User: A serine at the start of a helix stands out in this site on an anti-sigma factor antagonist from Desulfovibrionaceae. The target sequence is: MENLTIKRLGGALLLKYAGEITLEMTADLKRRLEAELGEGEGQVRAVVIDLSAVPFMDSSGIGFLVSCNTRMKSSGKAFYLYQLSPAVEKTLGLVQLLGFFSVLPDETALTGVCE

The starting nanobody, numbered sequentially, is: QVQLVESGGGLVQAGGSLRLSCAASGRTSSIIAMGWFRQAPGKERESVAAILIEDGITHYADSVKGRFTISRDNSKNTVYLQMNSLKPEDTAVYYCAALSADSNGGEDLFDYWGQGTQVTVSS

A model of the two together, with the target as the first chain:
Amino acid sequence: MENLTIKRLGGALLLKYAGEITLEMTADLKRRLEAELGEGEGQVRAVVIDLSAVPFMDSSGIGFLVSCNTRMKSSGKAFYLYQLSPAVEKTLGLVQLLGFFSVLPDETALTGVCE
Amino acid sequence: QVQLVESGGGLVQAGGSLRLSCAASGRTSSIIAMGWFRQAPGKERESVAAILIEDGITHYADSVKGRFTISRDNSKNTVYLQMNSLKPEDTAVYYCAALSADSNGGEDLFDYWGQGTQVTVSS
């Protein structure tokens, strides 16, 4: 998946995906995230997803984001969105789920969760 | 593989109350969120309220905040919409919808939809 960047920065796993988030992509994103979380016992305390380069997201994308948040919370870990494209922000707003997520307001907040 | 059945719609005078119910059946363990949507004649369908099934966290459209309450039944996979202080502009077909962790995608944003129940608020 060449449109996906995954970095481990301190206690955080930072994901950035560029492209549409639809069923095919969510299957790959889920698999990739599971591998990164499964390998790092106790090292990952937060997942941060940068969605600034996502021009479209459907219900599978919404399901992926909600599922990630639920899984991290159930493990005592944090889940953040960093940047939302206008399309993602609108899509989450249309289903009343935008307020569900913790959105990091700036790069200083991002740096703080990576420590 | 999830079926949603709404009930509780009807005719009510302005200022009155109604309680809608949505019963989910089938493979309900995959449901991670449920919500209520409404569509008035000649208008686009709009979101009204949503609830996260695991946590019970709720969110509302500004137009209904403080008047409507979404809730869930822990044991029966049933979601409710308590609608108080109803106004004629709340008149619409109300749809229950569910989002699955195993979503197949689609432009409707939620995976499963009920047939809808009519709410009519007379002045």
């Amino acid at each position: 998946m060449e449109n996906l960047t995954i970095k481990r920065l301190g206690g955080a796993l930072l994901l950035k995906y560029a492209g549409e988030i639809t069923l095919e992509m969510t299957a790959d994103l889920k698999r990739r995230l599971e591998a990164e979380l499964g390998e790092g016992e106790g090292q990952v305390r937060a997942v941060v997803i940068d969605l600034s380069a996502v021009p479209f997201m459907d219900s599978s994308g919404i399901g992926f984001l909600v599922s990630c948040n639920t899984r991290m919370k159930s493990s005592g870990k944090a889940f953040y969105l960093y940047q939302l494209s206008p399309a993602v922000e609108k899509t989450l707003g249309l289903v009343q789920l935008l307020g569900f997520f913790s959105v990091l307001p700036d790069e200083t907040a991002l740096t703080g969760v990576c420590e | 593989q999830v079926q949603l059945v709404e009930s509780g719609g009807g005719l009510v005078q302005a200022g009155g109350s109604l309680r809608l119910s949505c019963a989910a059946s089938g493979r309900t363990s995959s449901i991670i969120a449920m919500g209520w949507f409404r569509q008035a004649p000649g208008k686009e369908r709009e979101s009204v309220a949503a609830i996260l099934i695991e946590d019970g966290i709720t969110h509302y459209a500004d137009s209904v905040k403080g008047r409507f309450t979404i809730s869930r039944d822990n044991s029966k996979n049933t979601v409710y919409l308590q609608m108080n202080s109803l106004k004629p502009e709340d008149t619409a077909v109300y749809y229950c919808a569910a989002l699955s962790a195993d979503s197949n995608g689609g432009e409707d944003l939620f995976d499963y939809w009920g047939q809808g129940t009519q709410v009519t608020v007379s002045s």

How does it sit?

Model: Its CDR3 loop meets that serine, target S59, while its framework and CDR2 cover the target's L94 to F100. Every verdict on binding comes from a prediction, and the structures too are computed, not measured. Substituted residues are always the binder's, and their contact partners the target's. Each step is compared with the reference, the best design so far.

User: What about I57→P with L109→V? I57 in CDR2 rests on F100, and L109 in CDR3 on I62, L94 and V95.

Model: The pair is expected to help and becomes the reference. P57 keeps F100, which binder A50 now also reaches, and V109 keeps I62 and V95. Proline may stiffen CDR2, but neither substitution can take sole credit.

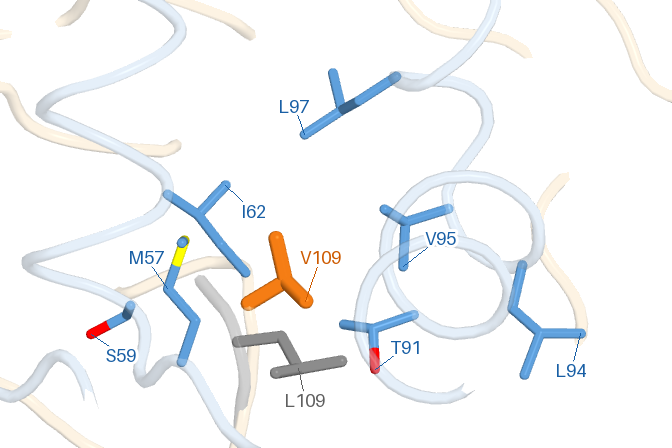
L109→V near target I62, L94 and V95, with the old side chain gray, the new orange and the target blue. These views use one predicted model apiece and draw its polar contacts as dashes; a bond that most other predictions lack is treated as absent in the text.

User: In CDR3, L99 lies against G63 and E107 grazes F56. What do L99→Y and E107→L do?

Model: They come out far behind in the prediction, with no reliable placement of the binder. Tyrosine may crowd the helix at G63, though losing the glutamate could also matter.

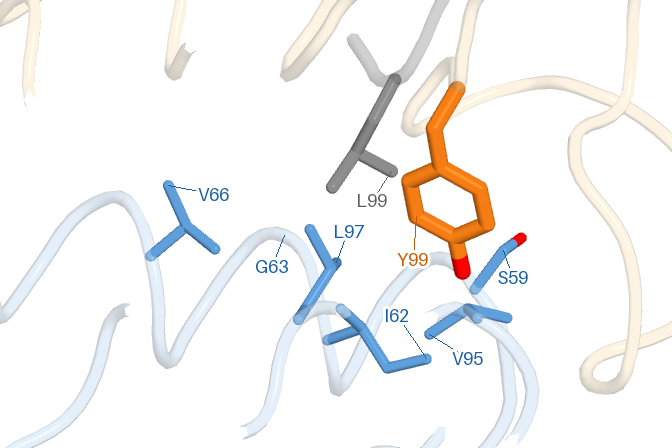
L99→Y near target I62, G63 and V66.

User: And G105→S? This CDR3 glycine skims D58, S59 and S60.

Model: It is expected to hurt badly. The serine still brushes D58 and S59, but binder S47 loses its hydrogen bonds to Q96 and the L94 backbone. The loop may need a bend that only glycine makes easily.

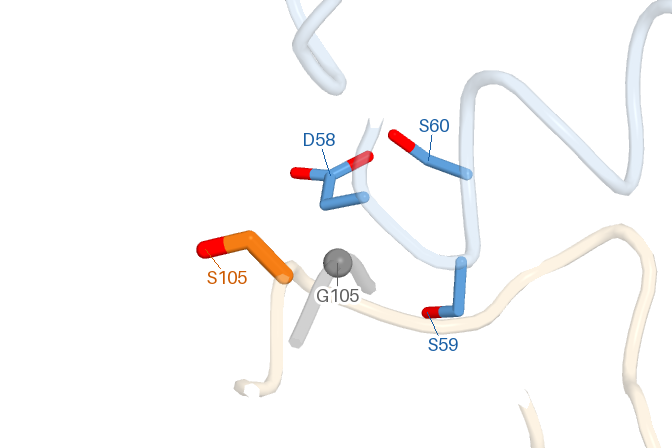
G105→S beside target D58, S59 and S60.

User: Take I32→E with G106→F. I32 in CDR1 covers G63 and V66, and the backbone of G106 in CDR3 hydrogen-bonds to S59.

Model: This step comes out behind in the prediction. E32 meets V66 and S67, and F106 retains the backbone bonds. A charge beside nonpolar V66 may be costly, but the two effects cannot be separated.

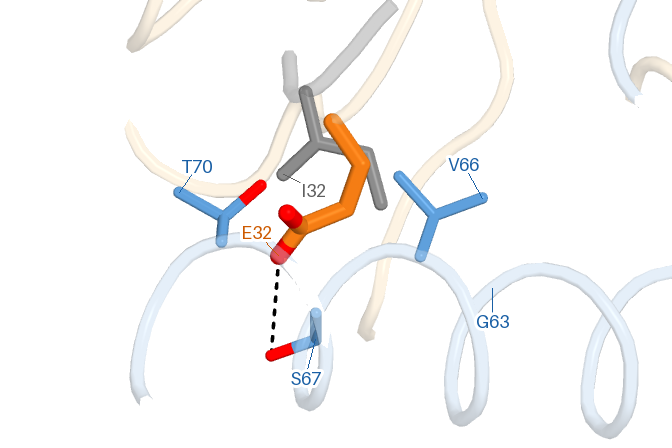
I32→E near target G63, V66 and S67.

User: E54 in CDR2 leans on T70. How does E54→S fare?

Model: The prediction is about level, so the reference stays. Serine only just reaches T70, suggesting that this contact contributes little.

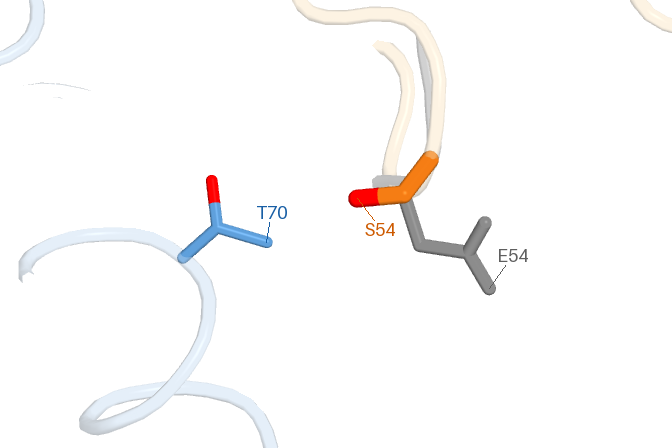
E54→S beside target T70.

User: What of T58→I with G106→P? T58 in CDR2 brushes F100, and G106 has its bonds to S59.

Model: Together they are expected to hurt greatly. The binder shifts: I58 meets L97 and F100, P106 meets F56, and binder F37 and S47 leave V95. The bonds from 106 to S59 vanish, perhaps because proline restricts the backbone and has no amide hydrogen to donate.

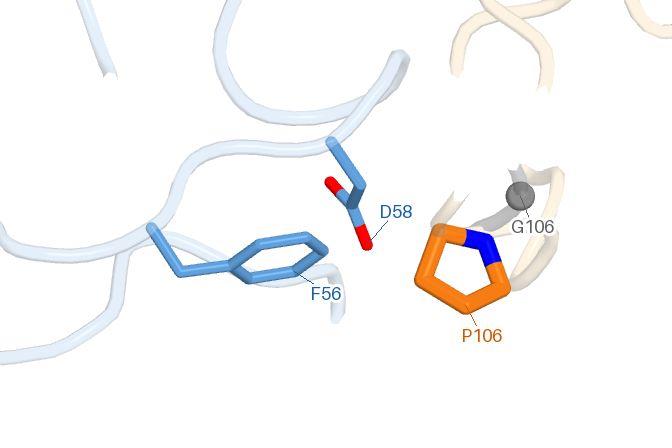
G106→P near target F56 and D58, with the old binder laid onto the new pose.

User: And G106→Y alone, at that same contact with S59?

Model: It falls far behind in the prediction, and no trustworthy pose emerges. Glycine probably suits this turn best, although phenylalanine keeps the bonds, so bulk alone is an incomplete explanation.

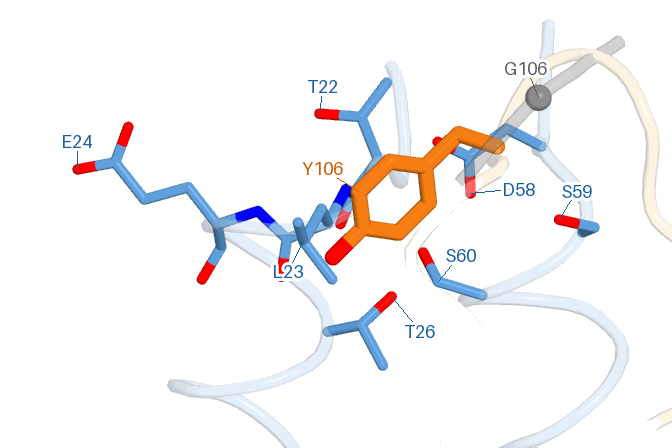
G106→Y near target L23, D58 and S59, laid onto the earlier pose.

User: L52 in CDR2 sits against F100. What happens with L52→N?

Model: That is expected to hurt. Asparagine keeps touching F100 and hydrogen-bonds to T70, but binder H59 loses F100. The aromatic ring seems to prefer a nonpolar neighbour.

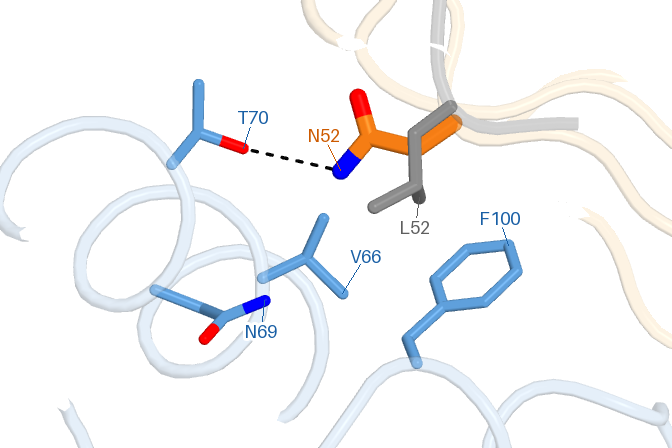
L52→N near target T70 and F100.

User: How about D55→Y in CDR2, where the aspartate now grazes T70?

Model: The prediction puts it far behind, without a dependable pose. So light a contact does not explain that; aspartate may support the loop's turn.

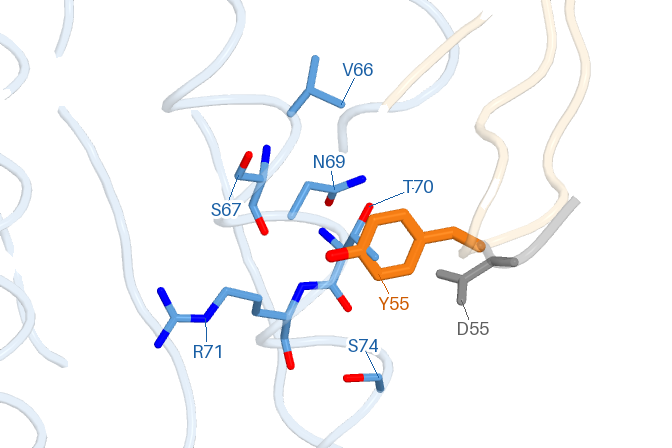
D55→Y near target T70 and S74, laid onto the earlier pose.

User: S103 in CDR3 hydrogen-bonds to S59 and nestles against S59 and S60. What does S103→K do?

Model: It comes out behind in the prediction. Lysine gives up those contacts and merely brushes L23. A short hydroxyl side chain probably fits the two serines better.

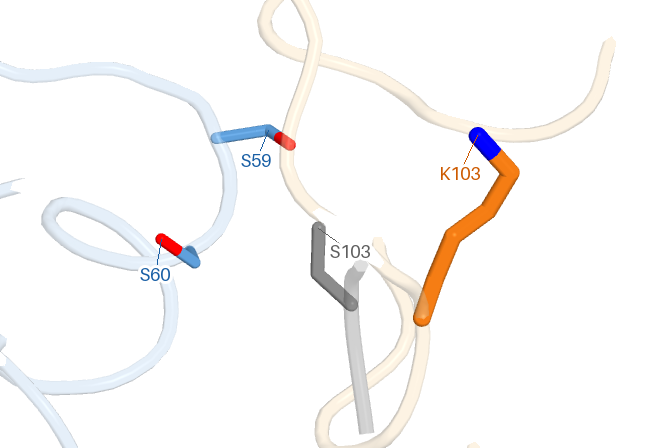
S103→K beside target S59 and S60.

User: And S103→E there, with F110→Y? F110 in CDR3 covers V95 and L97.

Model: This pair is expected to hurt. E103 only skims the serines, Y110 loses L97, and hydrogen bonds from binder S47 and G106 drop away. Either the long charged side chain or the added hydroxyl on a greasy patch could be responsible.

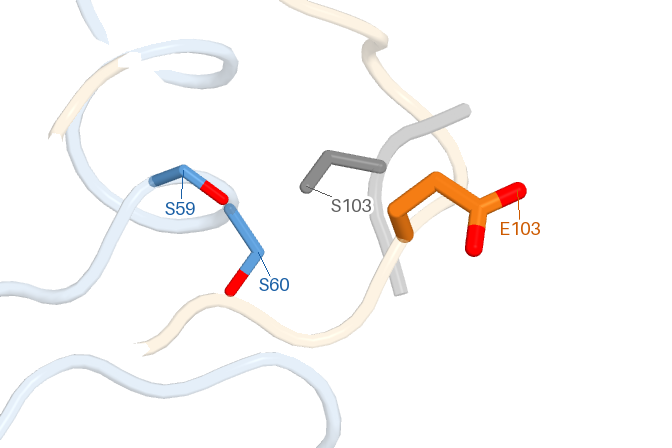
S103→E beside target S59 and S60.

User: What about L99→I with E107→D, at the G63 contact and the faint one with F56?

Model: They land far behind in the prediction, with the pose uncertain. Both preserve chemistry, so branching at 99 or reach at 107 may matter.

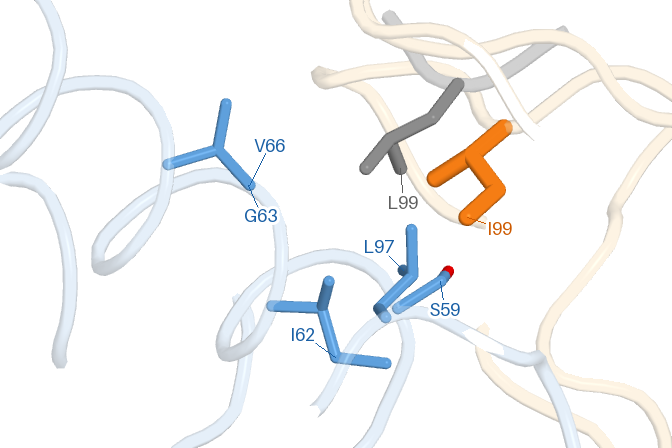
L99→I near target I62, G63 and V66.

User: Consider G105→P with E107→Y, where the old residues lightly touch the stretch from F56 to S60.

Model: These are expected to hurt severely, and the binder finds no convincing position. Proline could block the bend proposed at 105, though tyrosine may contribute.

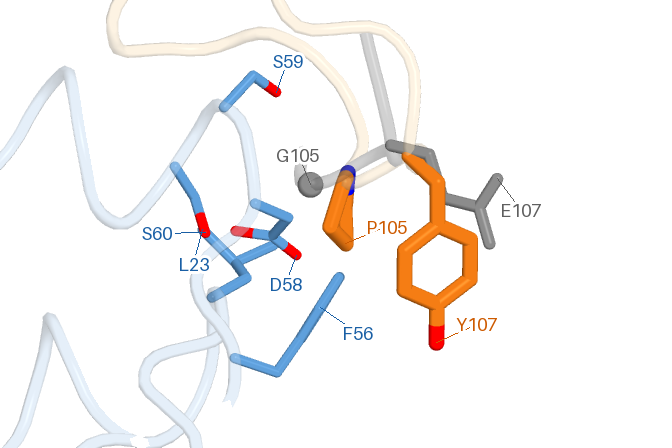
G105→P and E107→Y near target F56, D58, S59 and S60.

User: How do L99→N and S103→T fare, replacing the partners of G63 and of S59 and S60?

Model: They trail far behind in the prediction, leaving no reliable contacts to read. Asparagine lacks leucine's nonpolar shape, and threonine's methyl may crowd the serines; either could matter.

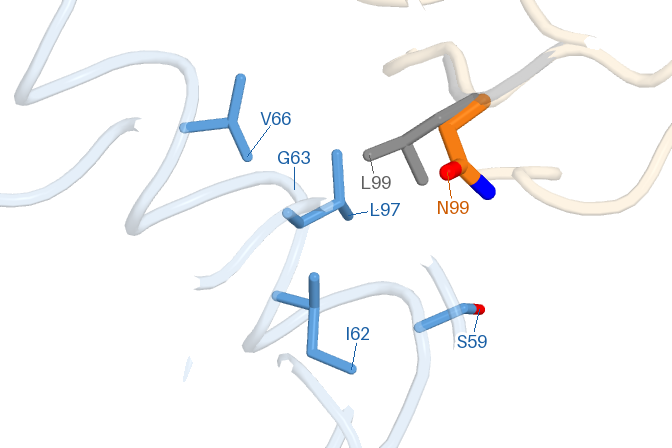
L99→N near target I62 and G63, laid onto the earlier pose.

User: And T58→M alone, at the light contact with F100?

Model: It is expected to hurt greatly, with the placement unresolved. The contacts offer no explanation, though threonine may support the strand that presents its neighbours.

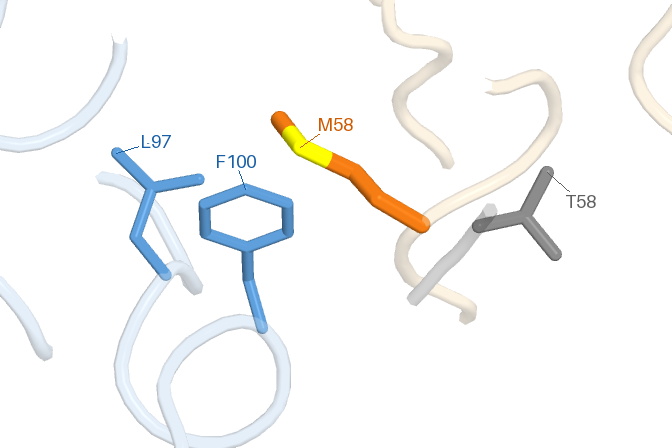
T58→M near target L97 and F100.

User: N104 in CDR3 grazes L23. What does N104→Q do?

Model: It comes out ahead in the prediction and becomes the reference, retaining P57 and V109. Glutamine, an amide one carbon longer, also just grazes L23, so contacts do not explain the gain.

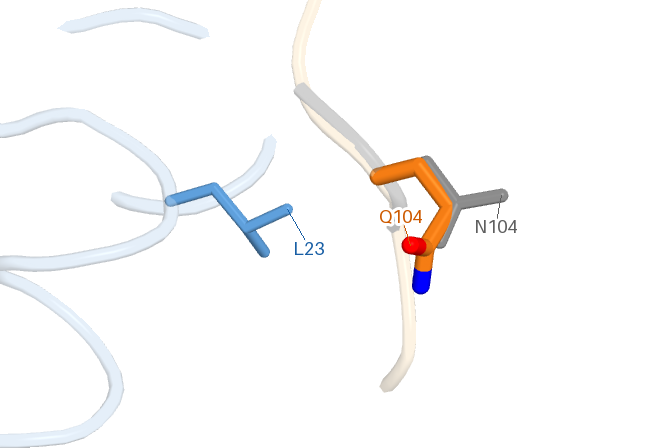
N104→Q beside target L23.

User: What of G105→N with D111→K? G105 skims D58 to S60, and D111 in CDR3 hydrogen-bonds to S59.

Model: The combination is expected to hurt badly and yields no credible pose. Lysine cannot accept that hydrogen bond, but losing the glycine might be enough by itself.

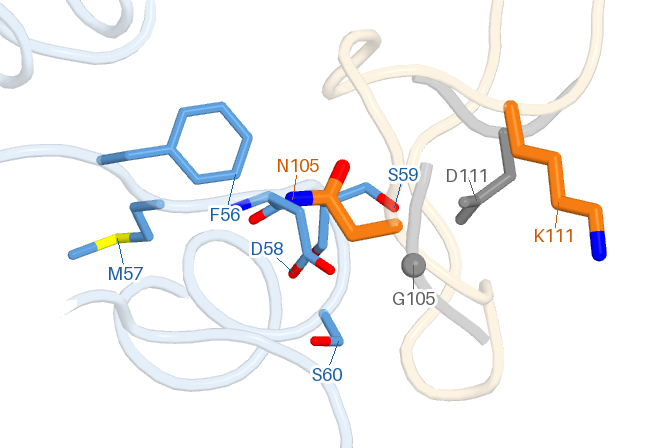
G105→N and D111→K near target D58, S59 and S60, laid onto the earlier pose.

User: And G105→L alone, beside those same target residues?

Model: The prediction places it far behind, again without a settled pose. Since serine also fares poorly, the likely issue is having any side chain here.

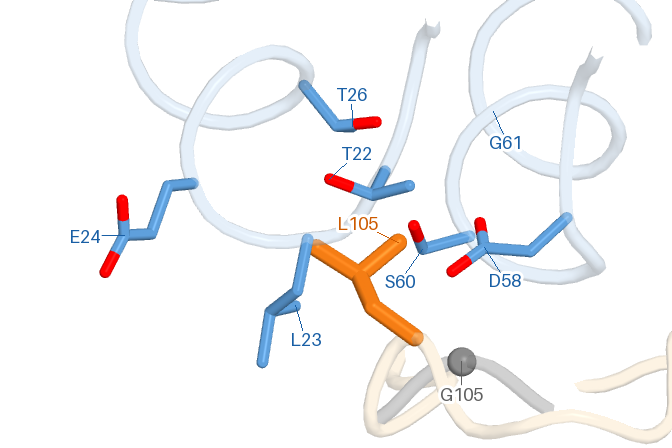
G105→L near target L23, D58 and S60, laid onto the earlier pose.

User: What about M34→S with H59→S? M34 in CDR1 has no lasting target contact. H59 in CDR2 touches G99 and F100 and hydrogen-bonds to the G99 backbone.

Model: They are expected to help, and both enter the reference. S34 remains away from the target, while the binder's new S59 bonds to the Q96 backbone and touches Q96 and F100. The smaller side chain may fit that loop better, though an indirect effect of S34 is possible.

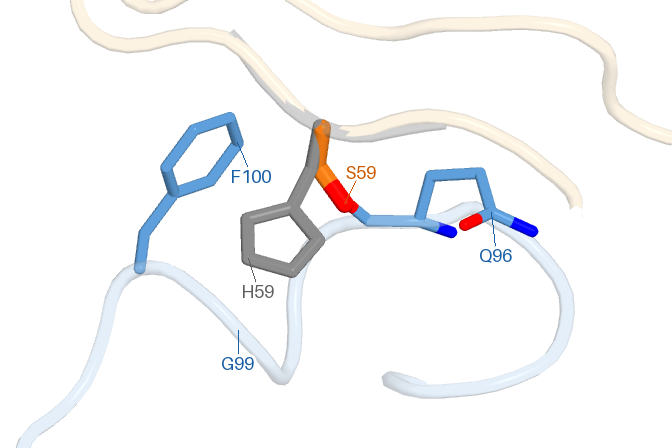
H59→S near target Q96, G99 and F100.

User: Which design is best overall, and what does this target want?

Model: The best carries M34→S, I57→P, H59→S, N104→Q and L109→V. It comes out far ahead of the start in the prediction, with a confidently modelled interface: QVQLVESGGGLVQAGGSLRLSCAASGRTSSIIASGWFRQAPGKERESVAAILIEDGPTSYADSVKGRFTISRDNSKNTVYLQMNSLKPEDTAVYYCAALSADSQGGEDVFDYWGQGTQVTVSS

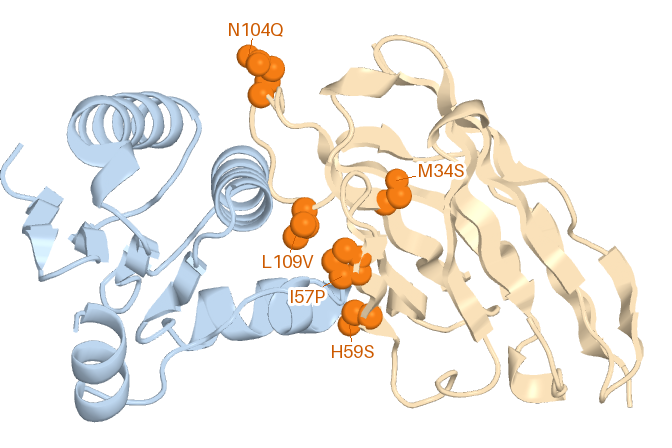
The final complex, target pale blue and binder pale orange, with changed side chains as orange spheres.

The predictions favor a close polar fit around target S59, with hydrogen bonds from binder S103, D111 and the G106 backbone, and glycine at both 105 and 106. They favor nonpolar cover beside it: binder I32 and L99 on the helix around target G63, and binder F37, V109 and F110 on target V95. Around target Q96 and F100, they favor nonpolar L52 and P57 in the binder, with small hydrogen-bonding serines at 47 and 59. Several of these preferences rest on paired substitutions or on contacts alone.

They disfavor replacing either glycine, long charged side chains at binder 103, a polar amide at 52, and bulkier residues at 55 or 58. Binder L99 and E107 are best kept, although neither is changed alone.